Q: What is the target, and where does the binder meet it?

A: It is a PknH-like extracellular domain-containing protein from Actinokineospora, possibly just one domain of it. The binder, a nanobody, is modelled against a site made of a helix, strands and neighbouring loops. All structures and binding outcomes here come from computation, and none has been measured.

Q: Here is the target sequence: MINNPDAHLSYRVPTNWQVDATAKPTVAGVDFSGTAAYGSYTCGGTGYSRAFATSATAQNPSDKDITAEKTAKTFTAAFSRVYFPGATVAEPDIRQLEVGGKKAVVATAVVTAKPADPTCASTRGEVAILAIDLDNATADRPRGIALLVVAADLAGGPQTPAPMTEAAVDAILSGATLR

And here is the starting nanobody: QVQLQESGGGLVMTGGSLRLSCAVSGRTEKVFWAAWFRQAPGKEREFVSGMLWFIKRSYSADSVKDRFTISRDKTKNTVYLQMNSLKPEDTAVYYCAATLYYDGDSPRDESSYDYWGQGTQVTVSS

Co-folded model of the target and the binder:
């Protein structure tokens, strides 16, 4: 269980993942935290990871029309470029849902990579983002969009550690709860 | 802000190896990407190898991918470039670069990096 007060959400990862409290990337002006990763390996002397998850609340006081869908699309594109530089990114699939009574979306973008060595690096992956519309500010939460990001290899690289499956990524996102 | 200082350059024979180091100081916990670039005489500066700091993920230019390895030591706040099987065309000034956030630019473009070291000369002789 990863509880991230800054993101107003909690989520669970498989037991072979590791929490990394020091991993706090800033992407598109938003500070992410509550980071966990899976599948660190070395190939050809180069370090890799199979997947990571991180979370945040995105706020834009000057954009009162901020939505979960627009935010999910923005960060899906950003994290695709971050984790899969140079890869071809498909248009994200958008799925509507509710989390804790709030409107939410899951955006999933499949990426295709052509690494120089496909036995070391992934050839296919995805970035999947749960974005929850936090509505108007309350005493306990600011107005904004809560984000849970999962980026993962789906194919390519070594057999061990194994890439994620789409189902395993979906399980992480579907297990998130609003706090 | 961060400050970067390269070391480990020098003269090496063709087929030899060198390890470059880049000491990172300042707001080291905010480093997003770290990378090595190089500039040969009369040429534009080019990307060599880079990595995400917050998660182990790296990438290299095709011309060096089998010979050069980027890595980091988070306890020493140092980025390394291990260069093996060196060739005369690897002769260049090598620069360490970093940025503290991602805002849409490619990690292979030098314009994506806000912080740069002074460079260290690598000379590969026959």
């Amino acid at each position: 269980m990863i509880n991230n007060p800054d993101a107003h959400l909690s989520y669970r990862v498989p037991t072979n993942w590791q929490v990394d409290a020091t991993a706090k990337p800033t992407v598109a002006g938003v500070d992410f935290s509550g980071t966990a990763a899976y599948g660190s390996y070395t190939c050809g002397g180069t370090g890799y990871s199979r997947a990571f998850a991180t979370s945040a609340t995105a706020q834009n006081p000057s954009d009162k029309d901020i939505t979960a869908e627009k935010t999910a699309k923005t960060f899906t594109a950003a994290f695709s470029r971050v984790y899969f530089p140079g890869a071809t990114v498909a248009e994200p699939d958008i799925r509507q849902l509710e989390v804790g009574g709030k409107k939410a979306v899951v955006a999933t973008a499949v990426v295709t990579a052509k690494p120089a060595d496909p036995t070391c690096a992934s050839t296919r992956g995805e970035v999947a983002i749960l974005a929850i519309d936090l509505d108007n500010a309350t005493a306990d939460r600011p107005r904004g969009i809560a984000l849970l990001v999962v980026a993962a290899d789906l194919a390519g690289g070594p057999q061990t550690p194994a890439p994620m499956t789409e189902a395993a990524v979906d399980a992480i996102l579907s297990g998130a709860t609003l706090r | 802000q961060v400050q970067l200082q390269e070391s480990g350059g020098g003269l090496v024979m063709t087929g030899g190896s060198l390890r470059l180091s880049c000491a990172v100081s300042g707001r080291t916990e905010k480093v997003f990407w770290a990378a090595w670039f190089r500039q040969a005489p009369g040429k534009e500066r080019e990307f060599v190898s880079g990595m995400l700091w917050f998660i182990k993920r790296s990438y290299s230019a095709d011309s060096v991918k089998d010979r050069f390895t980027i890595s980091r030591d988070k306890t020493k706040n140092t980025v390394y470039l291990q260069m093996n099987s060196l060739k005369p065309e690897d002769t260049a000034v090598y620069y360490c670069a970093a940025t503290l956030y991602y805002d849409g630019d490619s990690p292979r473009d030098e314009s994506s990096y806000d912080y740069w070291g002074q460079g260290t000369q690598v000379t590969v002789s026959s």

How do they fit together?

A: With each chain numbered sequentially, binder CDR2 runs along target G47 to S49 and reaches V82 and Y83 on the target's helix. CDR1 and CDR3 meet that helix and the target loop around P25 and T26. Each step is compared with the parent, the best design so far.

Q: The first swap is F54L, in CDR2, where the phenylalanine rests against target A23, P25, F52 and V82. What happens?

A: It is predicted to diminish binding greatly, and no reliable pose emerges. Leucine is hydrophobic too, but probably cannot span the target's loop and helix as the broad ring does.

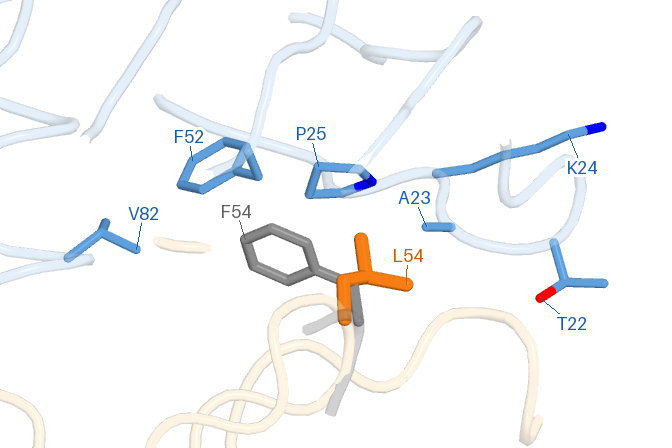
F54L laid onto the parent's pose, with the old side chain gray, the new one orange, and target residues including A23, P25, F52 and V82 blue. The close-ups each come from a single predicted structure, whose polar contacts are dashed; only those that persist from model to model count as bonds in the text.

Q: Next door, binder I55 touches target S49, F52 and Y83. What about I55L?

A: The variant is expected to be a weaker binder. Leucine keeps target F52 and Y83 but loses S49, and binder K56 loses its backbone hydrogen bonds to that serine. Moving the side chain's branch point may shift the adjacent backbone.

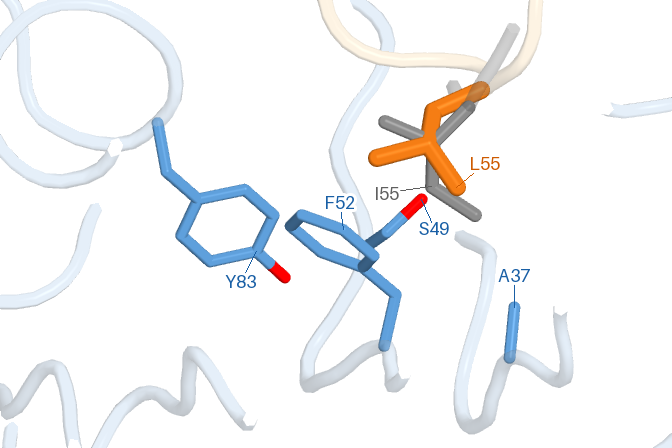
I55L with target A37, S49, F52 and Y83.

Q: Binder K56, also in CDR2, lies against target G47 and Y48 while its backbone bonds to S49. How does K56M fare?

A: Predicted binding is essentially unchanged, so the parent stays. Methionine makes the same contacts, suggesting that the lysine's charge adds little.

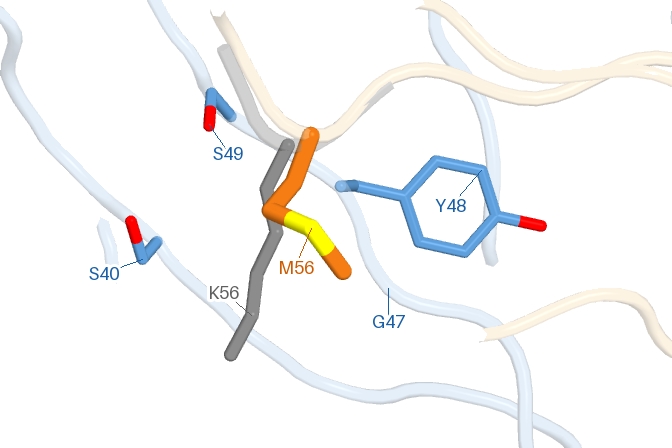
K56M with target S40, G47, Y48 and S49.

Q: What if F54Q replaces the ring lying between target A23, P25, F52 and V82?

A: The calculation strongly disfavors it and cannot place the binder with confidence. A polar amide is probably a poor match for this nonpolar patch.

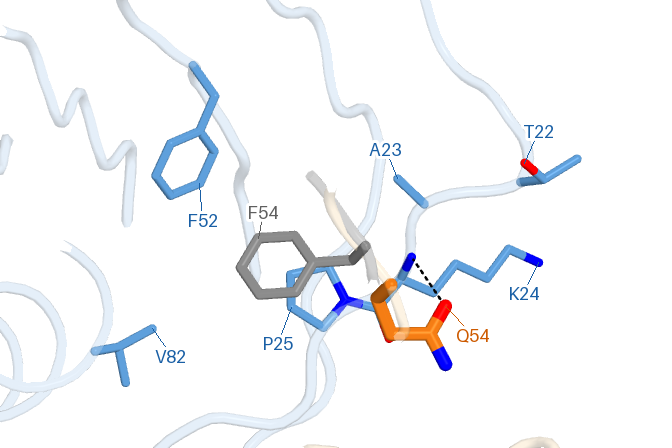
F54Q with target A23, P25, F52 and V82.

Q: And K56F, replacing the lysine beside target G47, Y48 and S49?

A: That is predicted to boost binding, and it becomes the parent. The ring keeps target G47 and trades Y48 for S40, with the backbone bonds to S49 intact. Binder R57 now meets target Y48, while binder I55 slips off S49. Reaching across to target S40, which neither lysine nor methionine does, may explain the gain.

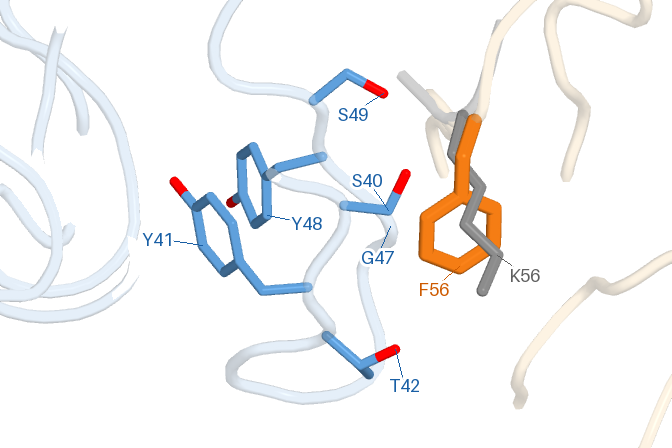
K56F with target S40, Y41, G47, Y48 and S49.

Q: That leaves binder I55 against target F52 and Y83. What comes of I55R?

A: It is predicted to diminish binding sharply, with no dependable pose to inspect. A long, charged side chain probably sits badly beside the two aromatic rings where compact isoleucine fits.

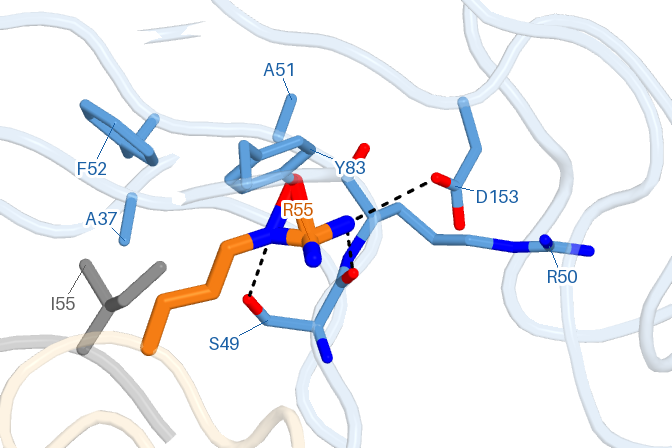
I55R with target S49, F52, Y83 and D153.

Q: In this parent, CDR3's Y102 contacts target A78, R81 and V82, hydrogen-bonds to R81, and pairs its backbone with that of T26. What does Y102W do?

A: It is expected to give a weaker binder. Tryptophan still touches target R81 and V82, but the A78 contact and the hydrogen bonds disappear, and binder R57 leaves target Y48. The larger ring may not fit between helix and loop.

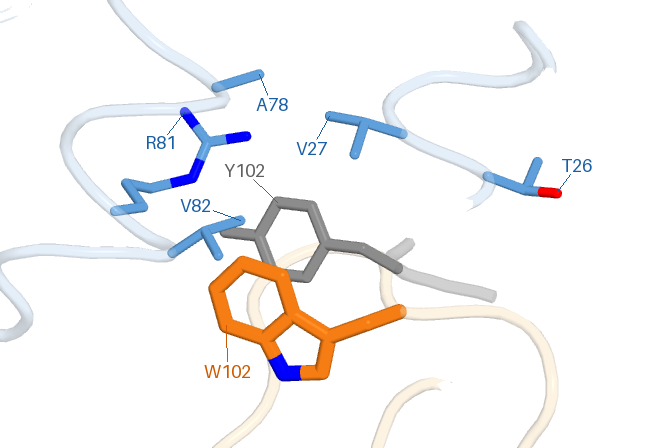
Y102W with target T26, A78, R81 and V82.

Q: Binder F56 lies on target S40 and G47, with its backbone bonded to S49. How does F56N compare?

A: It comes out about level in the calculation, so phenylalanine stays. Asparagine keeps target G47 and S49 and hydrogen-bonds to S40 and the backbone of Y48. Binder I55 regains target S49 and framework T69 meets target G45, while binder R57 loses Y48. Polar bonds here seem able to stand in for the ring's packing.

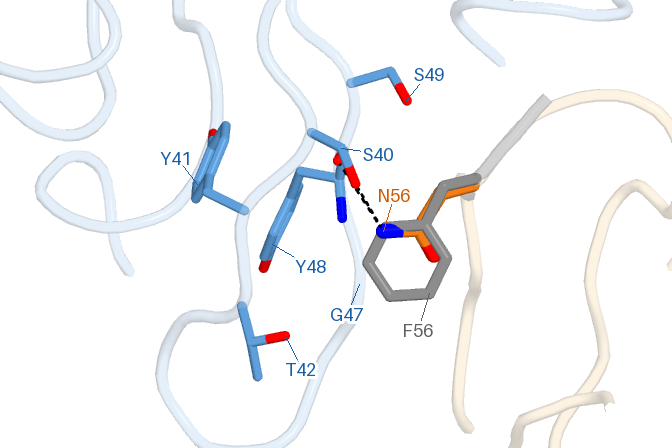
F56N with target S40, G47, Y48 and S49.

Q: Binder L52, in CDR2, touches only target V82. What about shortening it with L52V?

A: The result is expected to be a much weaker binder. Valine still reaches target V82, and binder F56 even gains packing and a backbone bond with target Y48, so the contacts do not explain the drop.

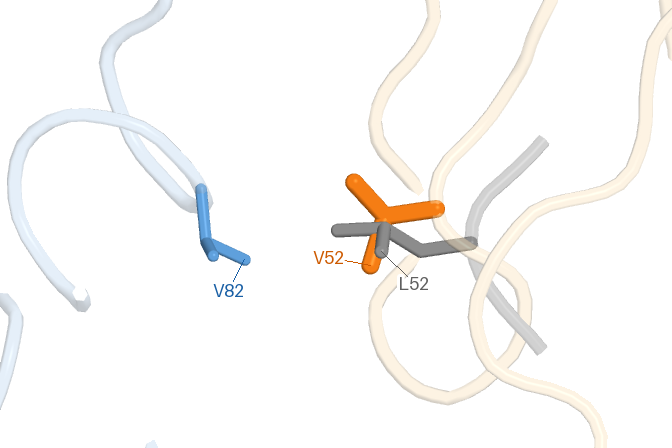
L52V with target V82.

Q: And enlarging that same leucine beside target V82, with L52F?

A: It is disfavored by the calculation too, though less severely. The V82 contact remains, and binder F56 again gains a backbone bond to target Y48. The contacts offer no clear cause, but the two steps together suggest a space suited to leucine's size and shape.

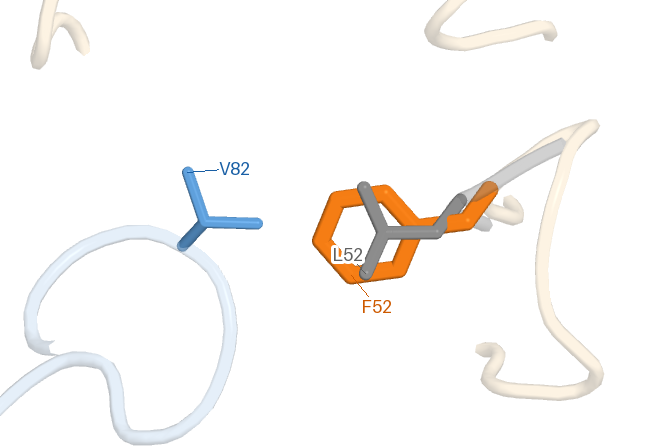
L52F with target V82.

Q: The next step pairs F54S with Y102R. Binder F54 covers target A23, P25, F52 and V82, while Y102 meets T26, A78, R81 and V82. What is the outcome?

A: The pair is predicted to diminish binding greatly, and the pose becomes uncertain. Two rings that rest on target V82 are removed at once, so their effects cannot be separated, although the earlier swaps at binder position 54 suggest serine alone could be enough.

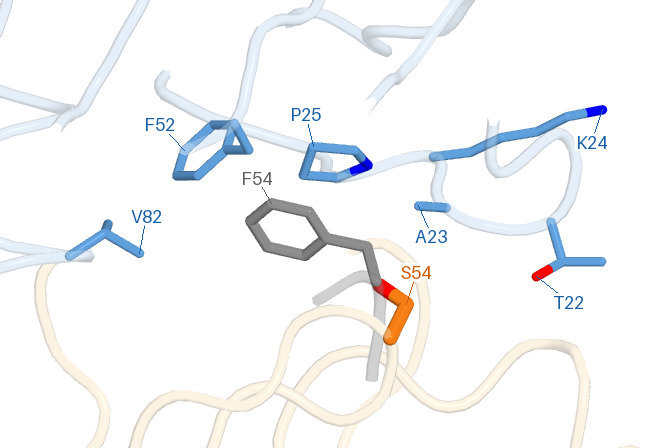
F54S with target A23, P25, F52 and V82.

Q: Binder S58, in CDR2, hydrogen-bonds to the backbone of target G47 through both its own backbone and its hydroxyl. What does S58T bring?

A: It is favored by the calculation and is carried forward. Threonine keeps both bonds and also presses against target G47. Its extra methyl group probably improves the fit against a glycine, which has no side chain to get in the way.

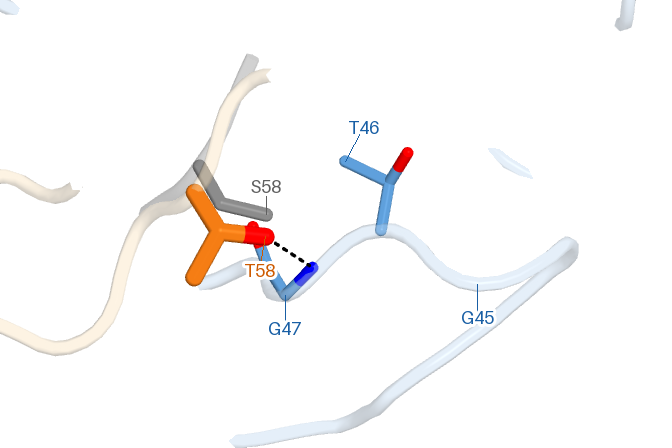
S58T with target G45, T46 and G47.

Q: Now F32Y comes with T58V. CDR1's F32 touches target P25, V27 and V82, and binder T58 has those contacts with target G47. How do they do?

A: This variant is expected to be a far weaker binder, and it has no trustworthy pose. Tyrosine adds a hydroxyl in nonpolar surroundings, while valine removes the hydroxyl that bonds to target G47. Either or both could be responsible.

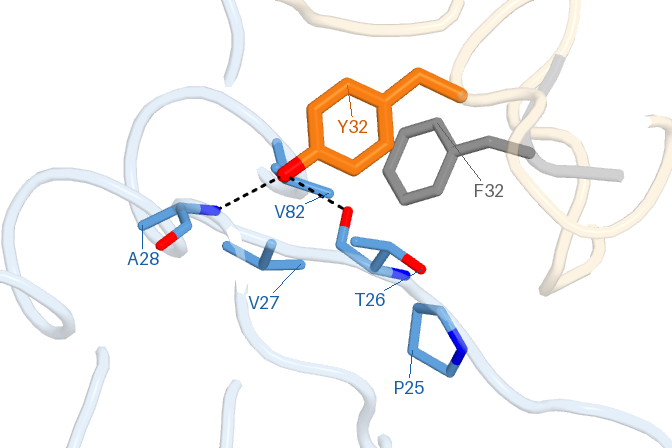
F32Y with target P25, V27 and V82.

Q: What about W33R together with P107F? CDR1's W33 only grazes target V82, and CDR3's P107 has no consistent contact with the target.

A: Together they are predicted to boost binding, and both enter the parent. Binder F107 now rests on target P85, while R33 makes no lasting contact. Binder K30 loses its bond to the backbone of target K24, and binder F32 loses target V27. The ring against proline is a plausible source of the gain, but neither swap is tested alone.

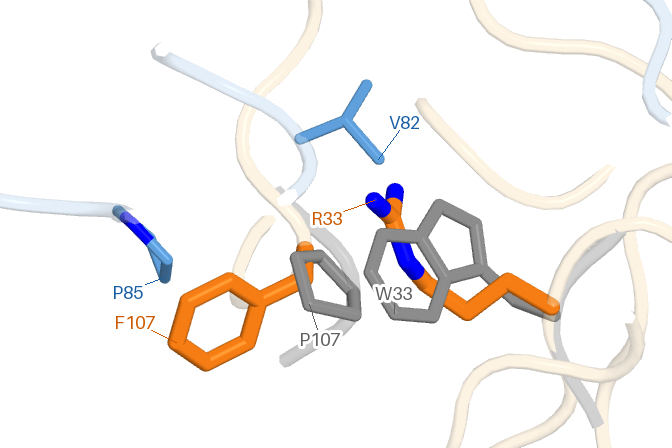
P107F and W33R with target V82 and P85.

Q: Here binder F32 touches target P25 and V82, and binder F56 lies on target S40, Y41 and G47 with its backbone bonded to S49. What happens with F32Y and F56H?

A: The calculation strongly disfavors the pair. Tyrosine keeps target V82 but loses P25, and histidine trades Y41 for Y48 while retaining the other contacts. Binder L52 comes off target V82, and binder Y102 loses V27 and its backbone bond to T26. F32Y now appears in two poorly faring pairs, which makes its hydroxyl a suspect without isolating it.

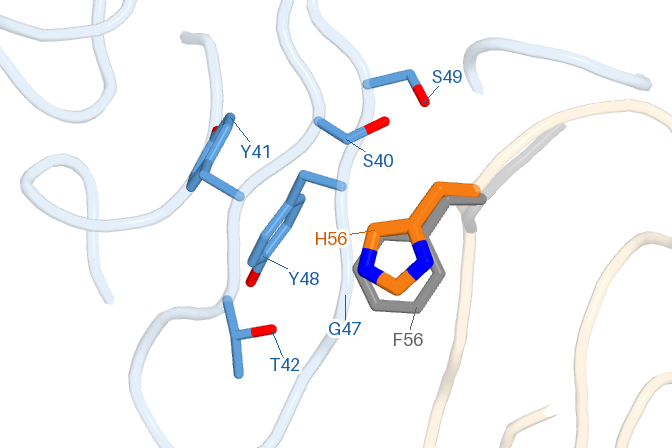
F56H with target S40, Y41, G47, Y48 and S49.

Q: CDR3's Y101 leans on target T26. What does Y101S do?

A: Predicted binding hardly moves, and the parent keeps tyrosine. Serine still touches target T26, so the ring seems to add little here.

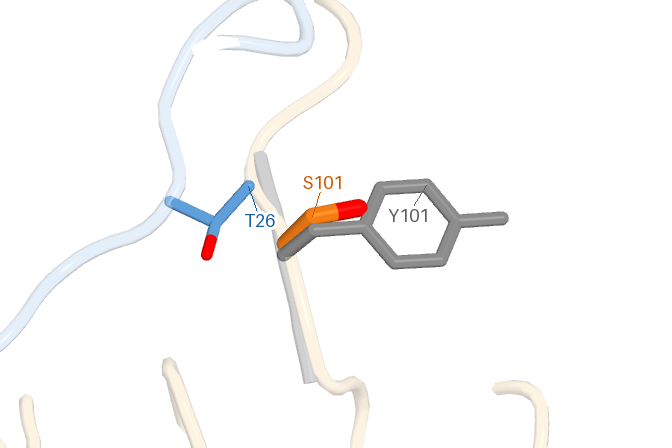
Y101S with target T26.

Q: And I55V, trimming the isoleucine that meets target F52 and Y83?

A: It is expected to bind about as well, and isoleucine stays. Valine keeps both contacts. Like isoleucine, and unlike leucine or arginine, it branches right next to the backbone, which may be the shape this position needs.

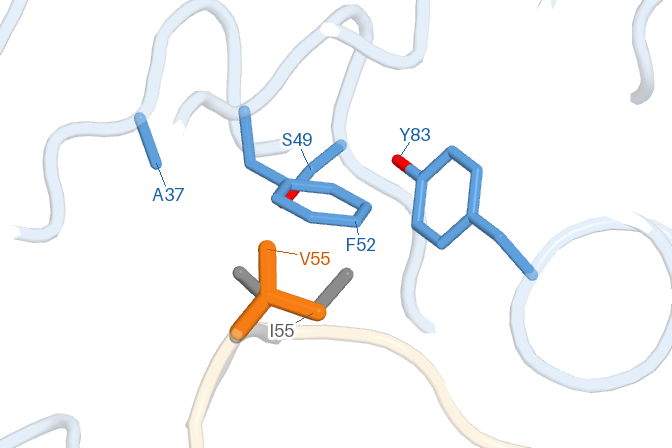
I55V with target A37, S49, F52 and Y83.

Q: Which design is best overall?

A: The one carrying W33R, K56F, S58T and P107F. It is expected to be a much stronger binder than the start, and its interface is modelled with confidence. Its sequence is: QVQLQESGGGLVMTGGSLRLSCAVSGRTEKVFRAAWFRQAPGKEREFVSGMLWFIFRTYSADSVKDRFTISRDKTKNTVYLQMNSLKPEDTAVYYCAATLYYDGDSFRDESSYDYWGQGTQVTVSS

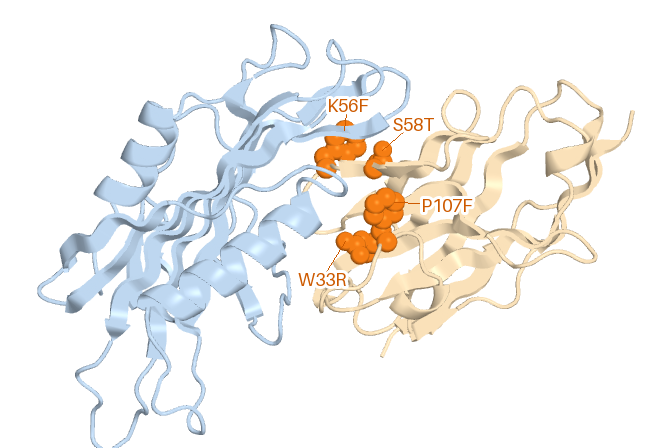
The final complex, with the target pale blue, the binder pale orange, and the side chains changed by W33R, K56F, S58T and P107F as orange spheres.

Q: So what does this target want from a binder?

A: The predictions favor a closely fitted hydrophobic cluster around target V82, P25 and F52. On the binder, that means phenylalanine at 54 and probably at 32, leucine at 52, tyrosine at 102, and isoleucine or valine at 55.

They also favor backbone pairing between CDR2 and target G47 to S49, supported by threonine at binder position 58 and by phenylalanine or asparagine reaching from 56 to target S40. Binder F107, against target P85, is favored in company with R33, while position 101 tolerates serine.

They argue against removing the ring at binder position 54, putting leucine or arginine at 55, shrinking or enlarging 52, and using tryptophan at 102. Tyrosine at 32 also looks risky, though that evidence comes only from paired swaps.